A binder to bacterial ribosome-binding factor A had a mixed surface to satisfy. At the site considered here, a helix, a loop and a strand brought hydrophobic side chains together with polar groups and exposed backbone. Covering the hydrophobic parts could be rewarding, but any polar group buried along with them would need a partner to replace the water it lost.

The target sequence was: MVTERILRVNQLLKKELSSILSREIVFPDNCLVSISRAEATPNLQQARIYITVFPADKKQEVIASLQRRVYNIQQQLNKRLKMRPVPRIEIRADEGELKAQRIREILDSL

The starting binder, a nanobody, was: QVQLQESGGGLVQAGGSLRLTCALSERTFGINSVGWFRQPPGKEREFVASLFWNSGRPHYTDSVKGRFTISRDNAENTLYLQMNSLKTEDTAVYYCAASNGFVTSNAKLYQYWGQGTQVTVSS

Structure prediction before any mutation:
């Protein structure tokens, strides 16, 4: 069960990481990248950060690029968050499906 | 759901300036990219400028660099395009757009669109 405290931490992580990525990361053209969710552990020692990438053939490139930078992203997160401990982040591909409606919208506009 | 409304278009002489405004109806739940596109008469829609909402980091097509400035106001939930040194080639319907992901110039990856505002630059 996810507590209200963990939900707030997850929301904070998503917000702050979105800001860090928007400043620091060069994303490939013709690619949509988003942070779909963050999942901190109950003890707040770790958090998984799930990244959605479209189209799917760009996913490996984007995830690998983010993973190579994870140490620097973590250092910036540590400076921005007042909480202690700051969860150690792990970048993961979101292997779940995008919502069917959003997939149709993207495909129809291509 | 995000709704976008453009304003500020009109008729202006070449060399003049205009400022376009795009009001977003909901604060940015999940909006990470916003931008301006334009459709000149008889042509396809083309990229003008975009920014990442959280950082304000901008991106411009080459033909508008140095003349146009994209910016946003978090408190007013508003996107701007300041257009200076306007040319007749800038005549188009201008659209604002938003995406829930990190996107720059590809219009097909923007999910939310305004209705457009006409900009006409006379010689």
């Amino acid at each position: 069960m996810v507590t209200e405290r963990i939900l707030r931490v997850n929301q904070l992580l998503k917000k702050e990481l979105s800001s860090i990525l928007s400043r620091e990361i060069v994303f490939p053209d013709n690619c949509l990248v988003s942070i779909s969710r963050a999942e901190a552990t109950p003890n707040l020692q770790q958090a998984r950060i799930y990244i959605t990438v479209f189209p799917a053939d760009k996913k490996q490139e984007v995830i690998a690029s983010l993973q190579r930078r994870v140490y620097n992203i973590q250092q910036q997160l540590n400076k921005r968050l007042k909480m202690r401990p700051v969860p150690r982040i792990e970048i993961r591909a979101d292997e779940g499906e995008l919502k069917a409606q959003r997939i149709r919208e993207i495909l129809d506009s291509l | 759901q995000v709704q976008l409304q453009e304003s500020g278009g009109g008729l202006v002489q070449a060399g003049g300036s205009l400022r376009l405004t795009c009001a977003l109806s909901e604060r940015t739940f999940g909006i990470n990219s916003v931008g301006w596109f334009r459709q000149p008469p008889g042509k396809e829609r083309e990229f003008v400028a975009s920014l990442f909402w959280n950082s304000g980091r901008p991106h411009y097509t080459d033909s508008v660099k140095g003349r146009f400035t994209i910016s946003r106001d978090n408190a007013e939930n508003t996107l701007y395009l300041q257009m200076n040194s306007l040319k007749t080639e800038d005549t188009a319907v201008y659209y604002c757009a938003a995406s829930n992901g990190f996107v720059t110039s590809n219009a097909k990856l923007y999910q939310y669109w305004g209705q457009g505002t006409q900009v006409t630059v006379s010689s």

Residues are numbered sequentially along each chain, without an antibody numbering scheme. All structures and outcomes here were predicted by a model, and none was measured. Each variant was made from, and compared with, the best design up to that point, called the baseline.

## Variant 1: F102T

The binder's F102, in CDR3, lay against target S18, L21, S22 and F27 and shared a backbone hydrogen bond with V33. Binding-wise, the F102T variant was predicted to be severely impaired. The model could not place it reliably, so its contacts were unknown. Threonine was probably too small to fill the space between the target's helix and loop.

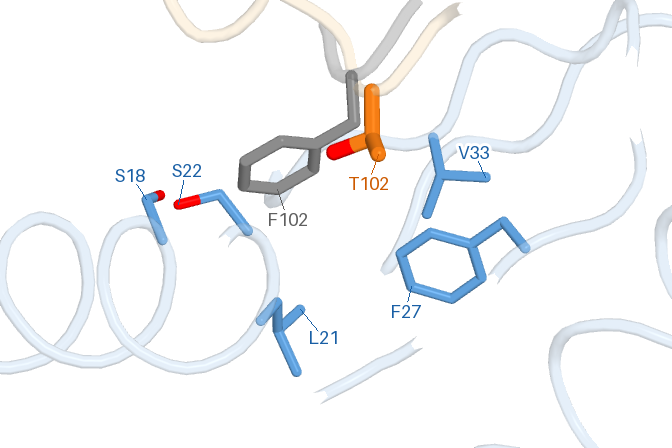
F102T, with the old side chain in gray, the new one in orange and target S18, L21, S22, F27 and V33 in blue. Only one of the repeated predictions is pictured each time, with dashes for its possible hydrogen bonds; the text goes by what most predictions agree on, which may be fewer bonds.

## Variant 2: F102H

F102H put a smaller, polar ring in place of the same phenyl group. Its predicted effect on the interaction was highly unfavorable. Histidine hydrogen-bonded to the backbone of target S18 and V33 but lost L21. The new bonds apparently could not pay for burying a polar ring in hydrophobic surroundings.

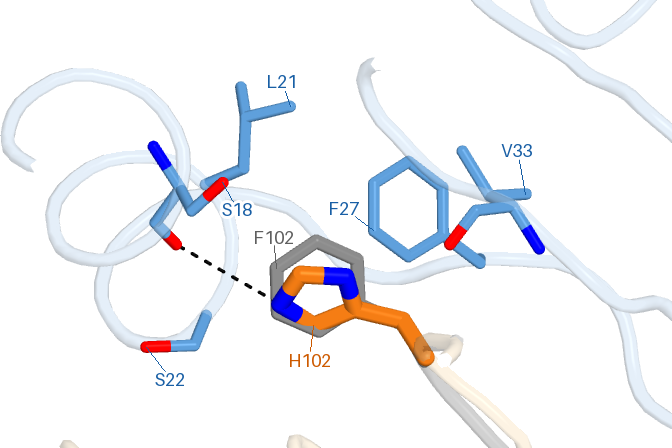
F102H beside target S18, L21, S22, F27 and V33.

## Variant 3: F52W

In CDR2, the binder's F52 rested on target S22 and F27. Per the model, F52W probably impaired recognition greatly. Tryptophan kept both partners, while binder S55 lost a hydrogen bond to S22, and binder N106 replaced L109 in packing against target N30. The larger ring may have nudged the interface out of fit while reaching nothing new.

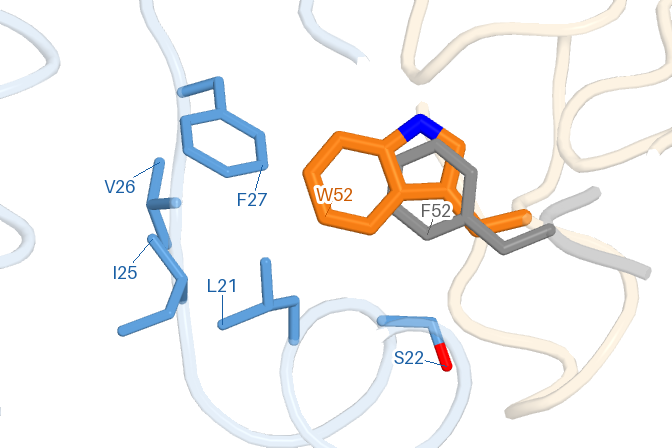
F52W among target L21, S22, I25, V26 and F27.

## Variant 4: F102Y

F102Y added a hydroxyl to the binder ring that touched target S18, L21, S22 and F27. On this prediction, the edit would make binding much weaker. Tyrosine hydrogen-bonded to the S18 backbone and leaned on V33 but, like histidine, lost L21. The recess seemed to reward nonpolar contact more than an extra hydrogen bond.

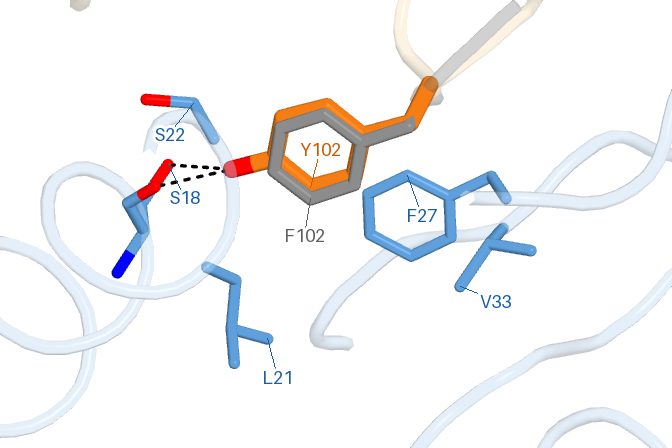
F102Y with target S18, L21, S22, F27 and V33.

## Variant 5: N106S

The binder's N106, in CDR3, formed a hydrogen bond with target N30. The N106S variant showed improved binding in the model and became the baseline. Serine simply rested against N30, and binder S55 lost one of its bonds to target S22. These contacts did not explain the gain, though a shorter side chain may have been easier to accommodate.

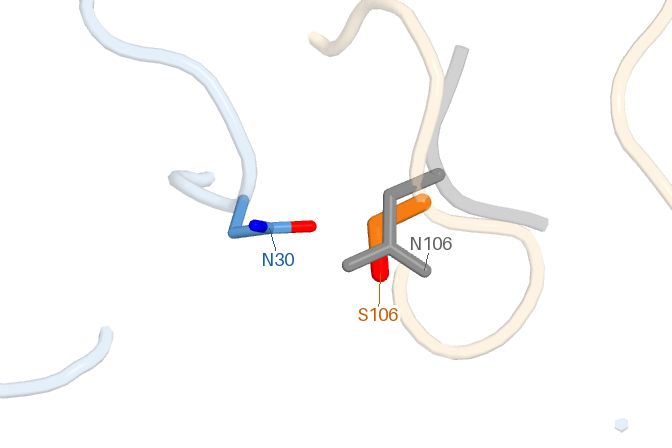
N106S next to target N30.

## Variant 6: G101Y

The binder's G101 only grazed the target strand at L32, V33 and S34. G101Y was computed to be strongly unfavorable. Tyrosine contacted all of these and target I103, but the binder shifted. Although its N54 and S55 found new contacts on the helix, its F52 lost target F27 and its F102 lost L21. The added bulk probably levered these rings out of place.

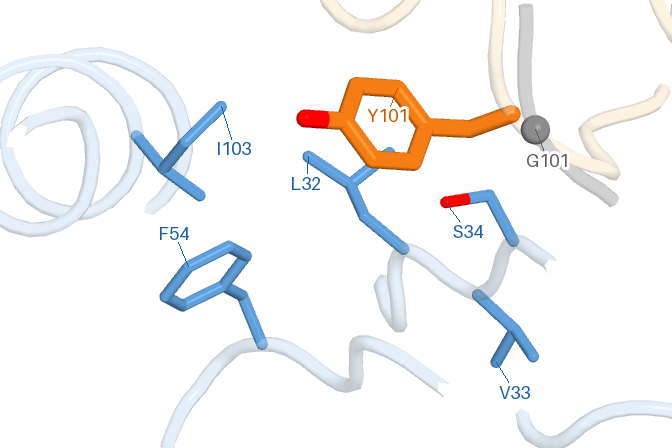
G101Y against target L32, V33, S34, F54 and I103.

## Variant 7: G101I

G101I placed a branched aliphatic group where the binder's glycine skimmed target L32 to S34. According to the model, it probably damaged recognition severely. No dependable binding geometry emerged. A side chain branching so near the backbone may have kept CDR3 from approaching the strand.

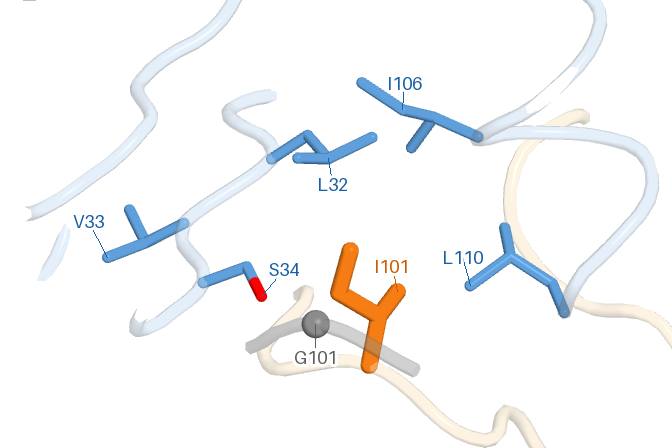
G101I with target L32, V33, S34, I106 and L110.

## Variant 8: R57Y

In the baseline, binder R57 of CDR2 hydrogen-bonded to the backbone of target R23 and I25. R57Y was predicted to make binding far weaker. Tyrosine merely brushed S22, and binder S55 traded its packing and backbone bond there for a bond to the S22 side chain. Arginine had probably suited the carbonyls exposed at the helix end, which a rigid phenol could not engage in the same way.

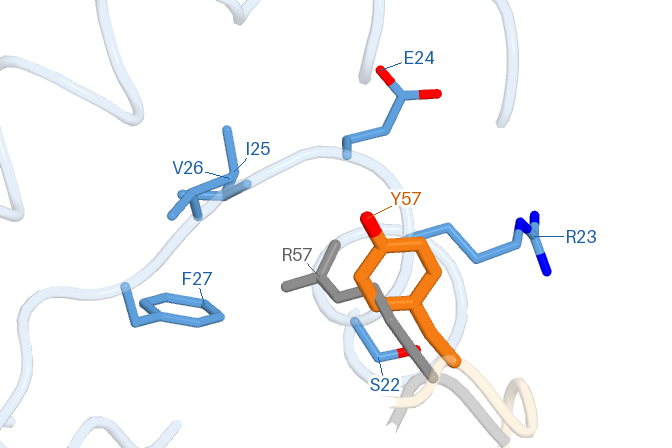
R57Y near target residues S22 through F27.

## Variant 9: R57V

R57V substituted a short hydrophobic group for the binder arginine that reached the backbone of target R23 and I25. In binding terms, the variant was predicted to be impaired. Valine made only glancing contact with S22 and R23, although binder S55 gained a bond to S22. Both replacements had forfeited arginine's hydrogen bonds. Valine perhaps cost less because it left S55's existing contacts undisturbed.

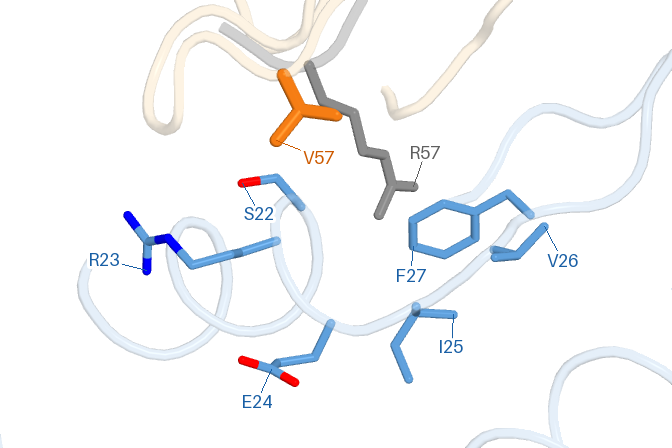
R57V alongside target residues S22 through F27.

## Variant 10: T104Y

The binder's T104, in CDR3, hydrogen-bonded to D29 in the target loop. T104Y had a favorable predicted effect and was carried into the baseline. Tyrosine lay against target F27 and bonded to its backbone, while binder S106 drew away from N30. Aromatic contact combined with a backbone bond was probably worth more than an exposed polar pairing that had to compete with water.

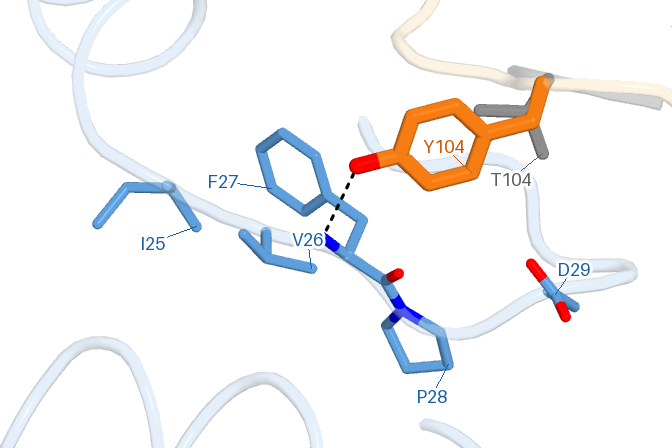
T104Y at target I25, V26, F27, P28 and D29.

## Variant 11: F52Y

F52Y added a hydroxyl to the binder ring lying on target S22 and F27. Per the model, recognition probably suffered greatly. Tyrosine retained only S22. Binder Y104 also lost its hold on F27 and moved to D29, where binder S105 formed new hydrogen bonds. As with tryptophan, enlarging this ring seemed to upset a close fit.

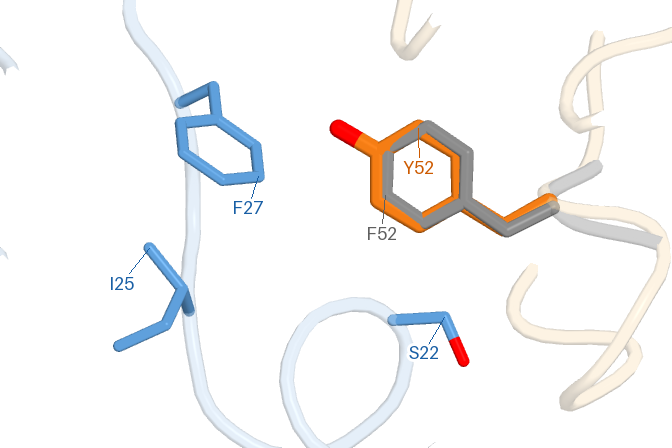
F52Y with target S22, I25 and F27.

## Variant 12: G30S

The binder's G30, in CDR1, had no lasting contact with the target. On this prediction, G30S would leave binding about the same, and it was not retained. Serine found no partner either, as might be expected away from the interface.

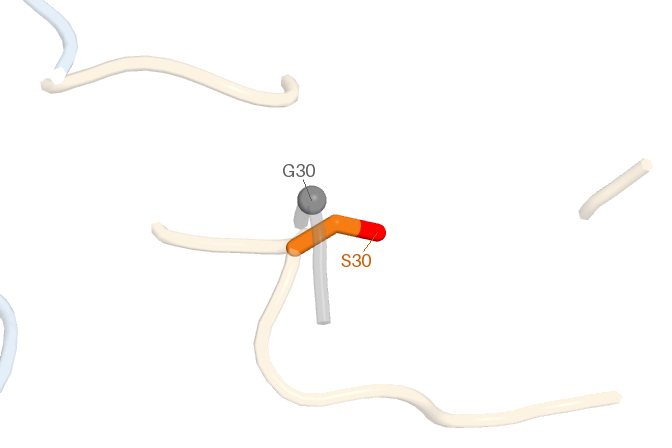
G30S, with no target residue near enough to be drawn.

## Variant 13: G101S

G101S introduced a small polar side chain where the binder's glycine lightly met target L32, V33 and S34. Predicted binding was badly impaired. Serine touched L32 but gained no hydrogen bond. Even this modest group may have crowded the strand, with the added cost of an unpaired hydroxyl beside a leucine.

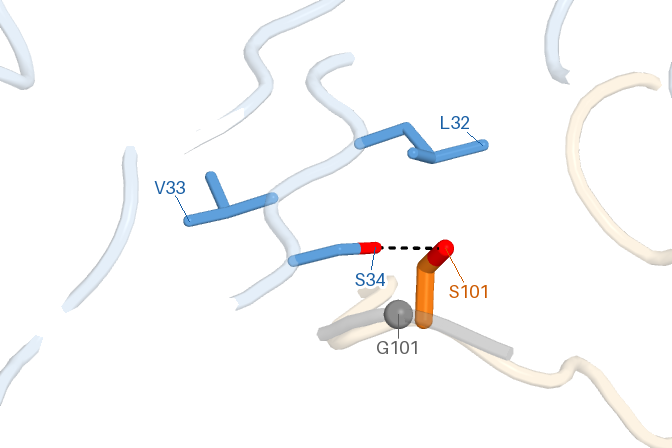
G101S facing target L32, V33 and S34.

## Variant 14: S106G

By this stage, binder S106 had only faint contact with target N30. S106G had essentially no computed effect, and serine stayed. Glycine was just as marginal a neighbor to N30. This suggested that the earlier gain had owed more to removing asparagine than to adding serine's hydroxyl.

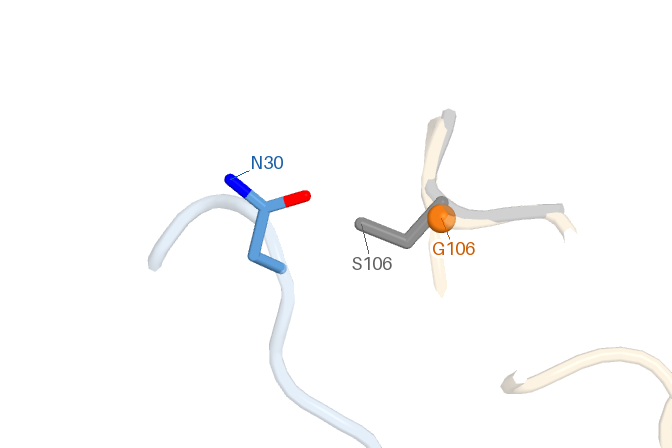
S106G near target N30.

## Variant 15: F102W

The binder's F102 now touched target S18, L21, S22, F27 and V33. In the model, F102W probably left recognition intact, and it was not adopted. Tryptophan kept those partners and the V33 backbone bond, and added I25, S34 and I35. Binder Y104 gained contact with D29 but lost its bond to F27, which may have offset the extra packing. Unlike histidine and tyrosine, this large, mostly nonpolar ring still reached L21.

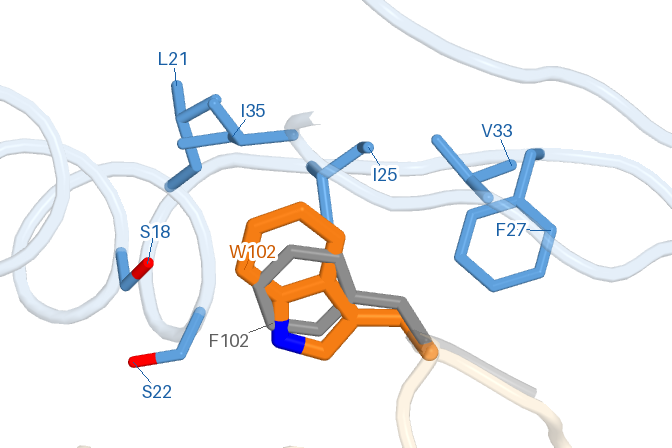
F102W among target S18, L21, S22, I25, F27, V33 and I35.

## Variant 16: F29Y

The binder's F29, in CDR1, had no persistent partner on the target. F29Y was expected to make binding little different, and the baseline stood. Tyrosine likewise stayed out of contact, so its hydroxyl presumably had nothing to contribute.

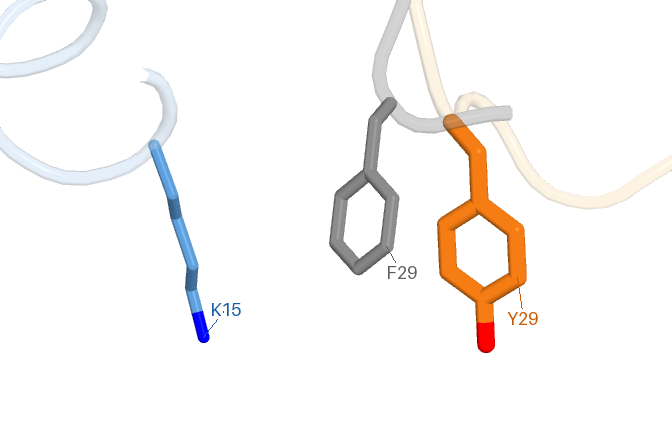
F29Y with target K15.

## Variant 17: S99Q

The binder's S99, in CDR3, scarcely reached target L32. Binding-wise, the S99Q variant was predicted to be improved, and it became the baseline. Glutamine settled against L32. Its longer chain probably bridged a gap, covering part of the leucine while leaving the amide accessible to water.

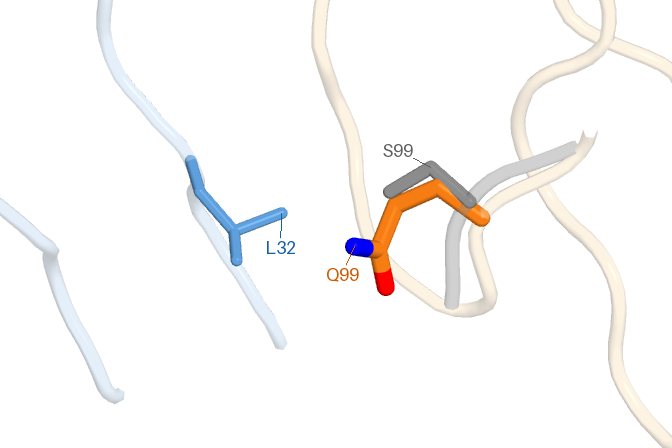
S99Q beside target L32.

## Variant 18: G101A

G101A added only a methyl group where the binder's glycine passed over target L32 to S34. The computed effect was roughly neutral, so glycine was kept. Alanine and binder V103 contacted L32 as binder Q99 lost it. Binder Y104 gave up its bond to F27, and both it and S105 gained contacts with target D29. A methyl apparently fitted where the larger or more polar groups had not, with gains and losses balancing.

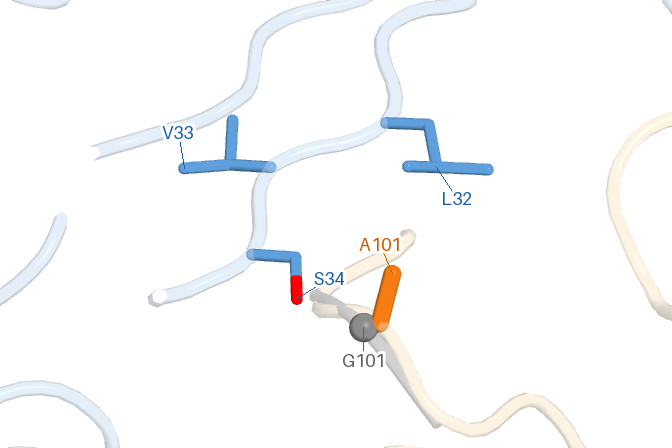
G101A facing target L32, V33 and S34.

## Variant 19: F52S

F52S removed the binder ring that rested on target S22 and F27. Per the model, it probably impaired recognition, and the baseline was retained. Serine hardly touched S22, and binder R57 lost its bonds to the backbone of S22 and I25, although binder S105 gained bonds to D29. The phenyl ring thus seemed both to cover F27 and to help position the arginine. Removing it cost less than enlarging it had.

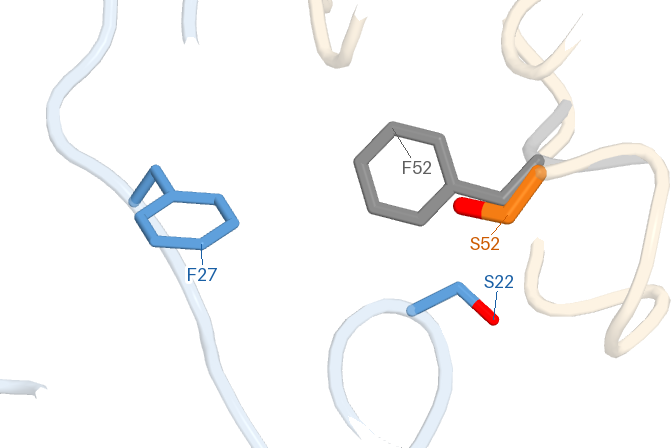
F52S near target S22 and F27.

## The final design

The best design overall combined N106S, T104Y and S99Q, all in CDR3. It was predicted to bind far better than the starting nanobody, and its interface was modelled with confidence.

Its sequence was: QVQLQESGGGLVQAGGSLRLTCALSERTFGINSVGWFRQPPGKEREFVASLFWNSGRPHYTDSVKGRFTISRDNAENTLYLQMNSLKTEDTAVYYCAAQNGFVYSSAKLYQYWGQGTQVTVSS

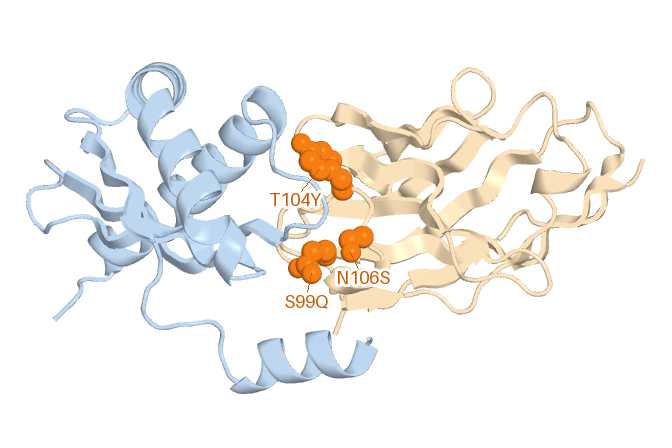
The final complex, with the target in pale blue, the binder in pale orange and the side chains changed from the start as orange spheres.

## What the target wanted

The predictions favored a group of binder aromatics around target F27. Position 102 needed a large, mostly nonpolar ring, phenylalanine or tryptophan, that reached target L21 while its backbone paired with V33. Position 52 was best served by phenylalanine, and tyrosine at 104 supplied both packing and a backbone hydrogen bond to F27.

Beside these rings, the model preferred arginine at binder 57 to engage the backbone at the end of the target helix. Near target L32, it favored the reach of glutamine at binder 99 but only glycine or alanine at 101, and a small residue suited 106. Binder N54 and S55 on the helix, K108 against target S109 and L110, and L109 against target N30 to L32 and F54 completed the interface, though none of them was varied.

The predictions argued against small or more polar residues at 102, either enlarging or removing the ring at 52, losing the arginine at 57, and adding bulk or a hydroxyl at 101. The two CDR1 edits offered nothing. New contacts tended to help only when the existing hold on target L21, F27 and the helix end was preserved.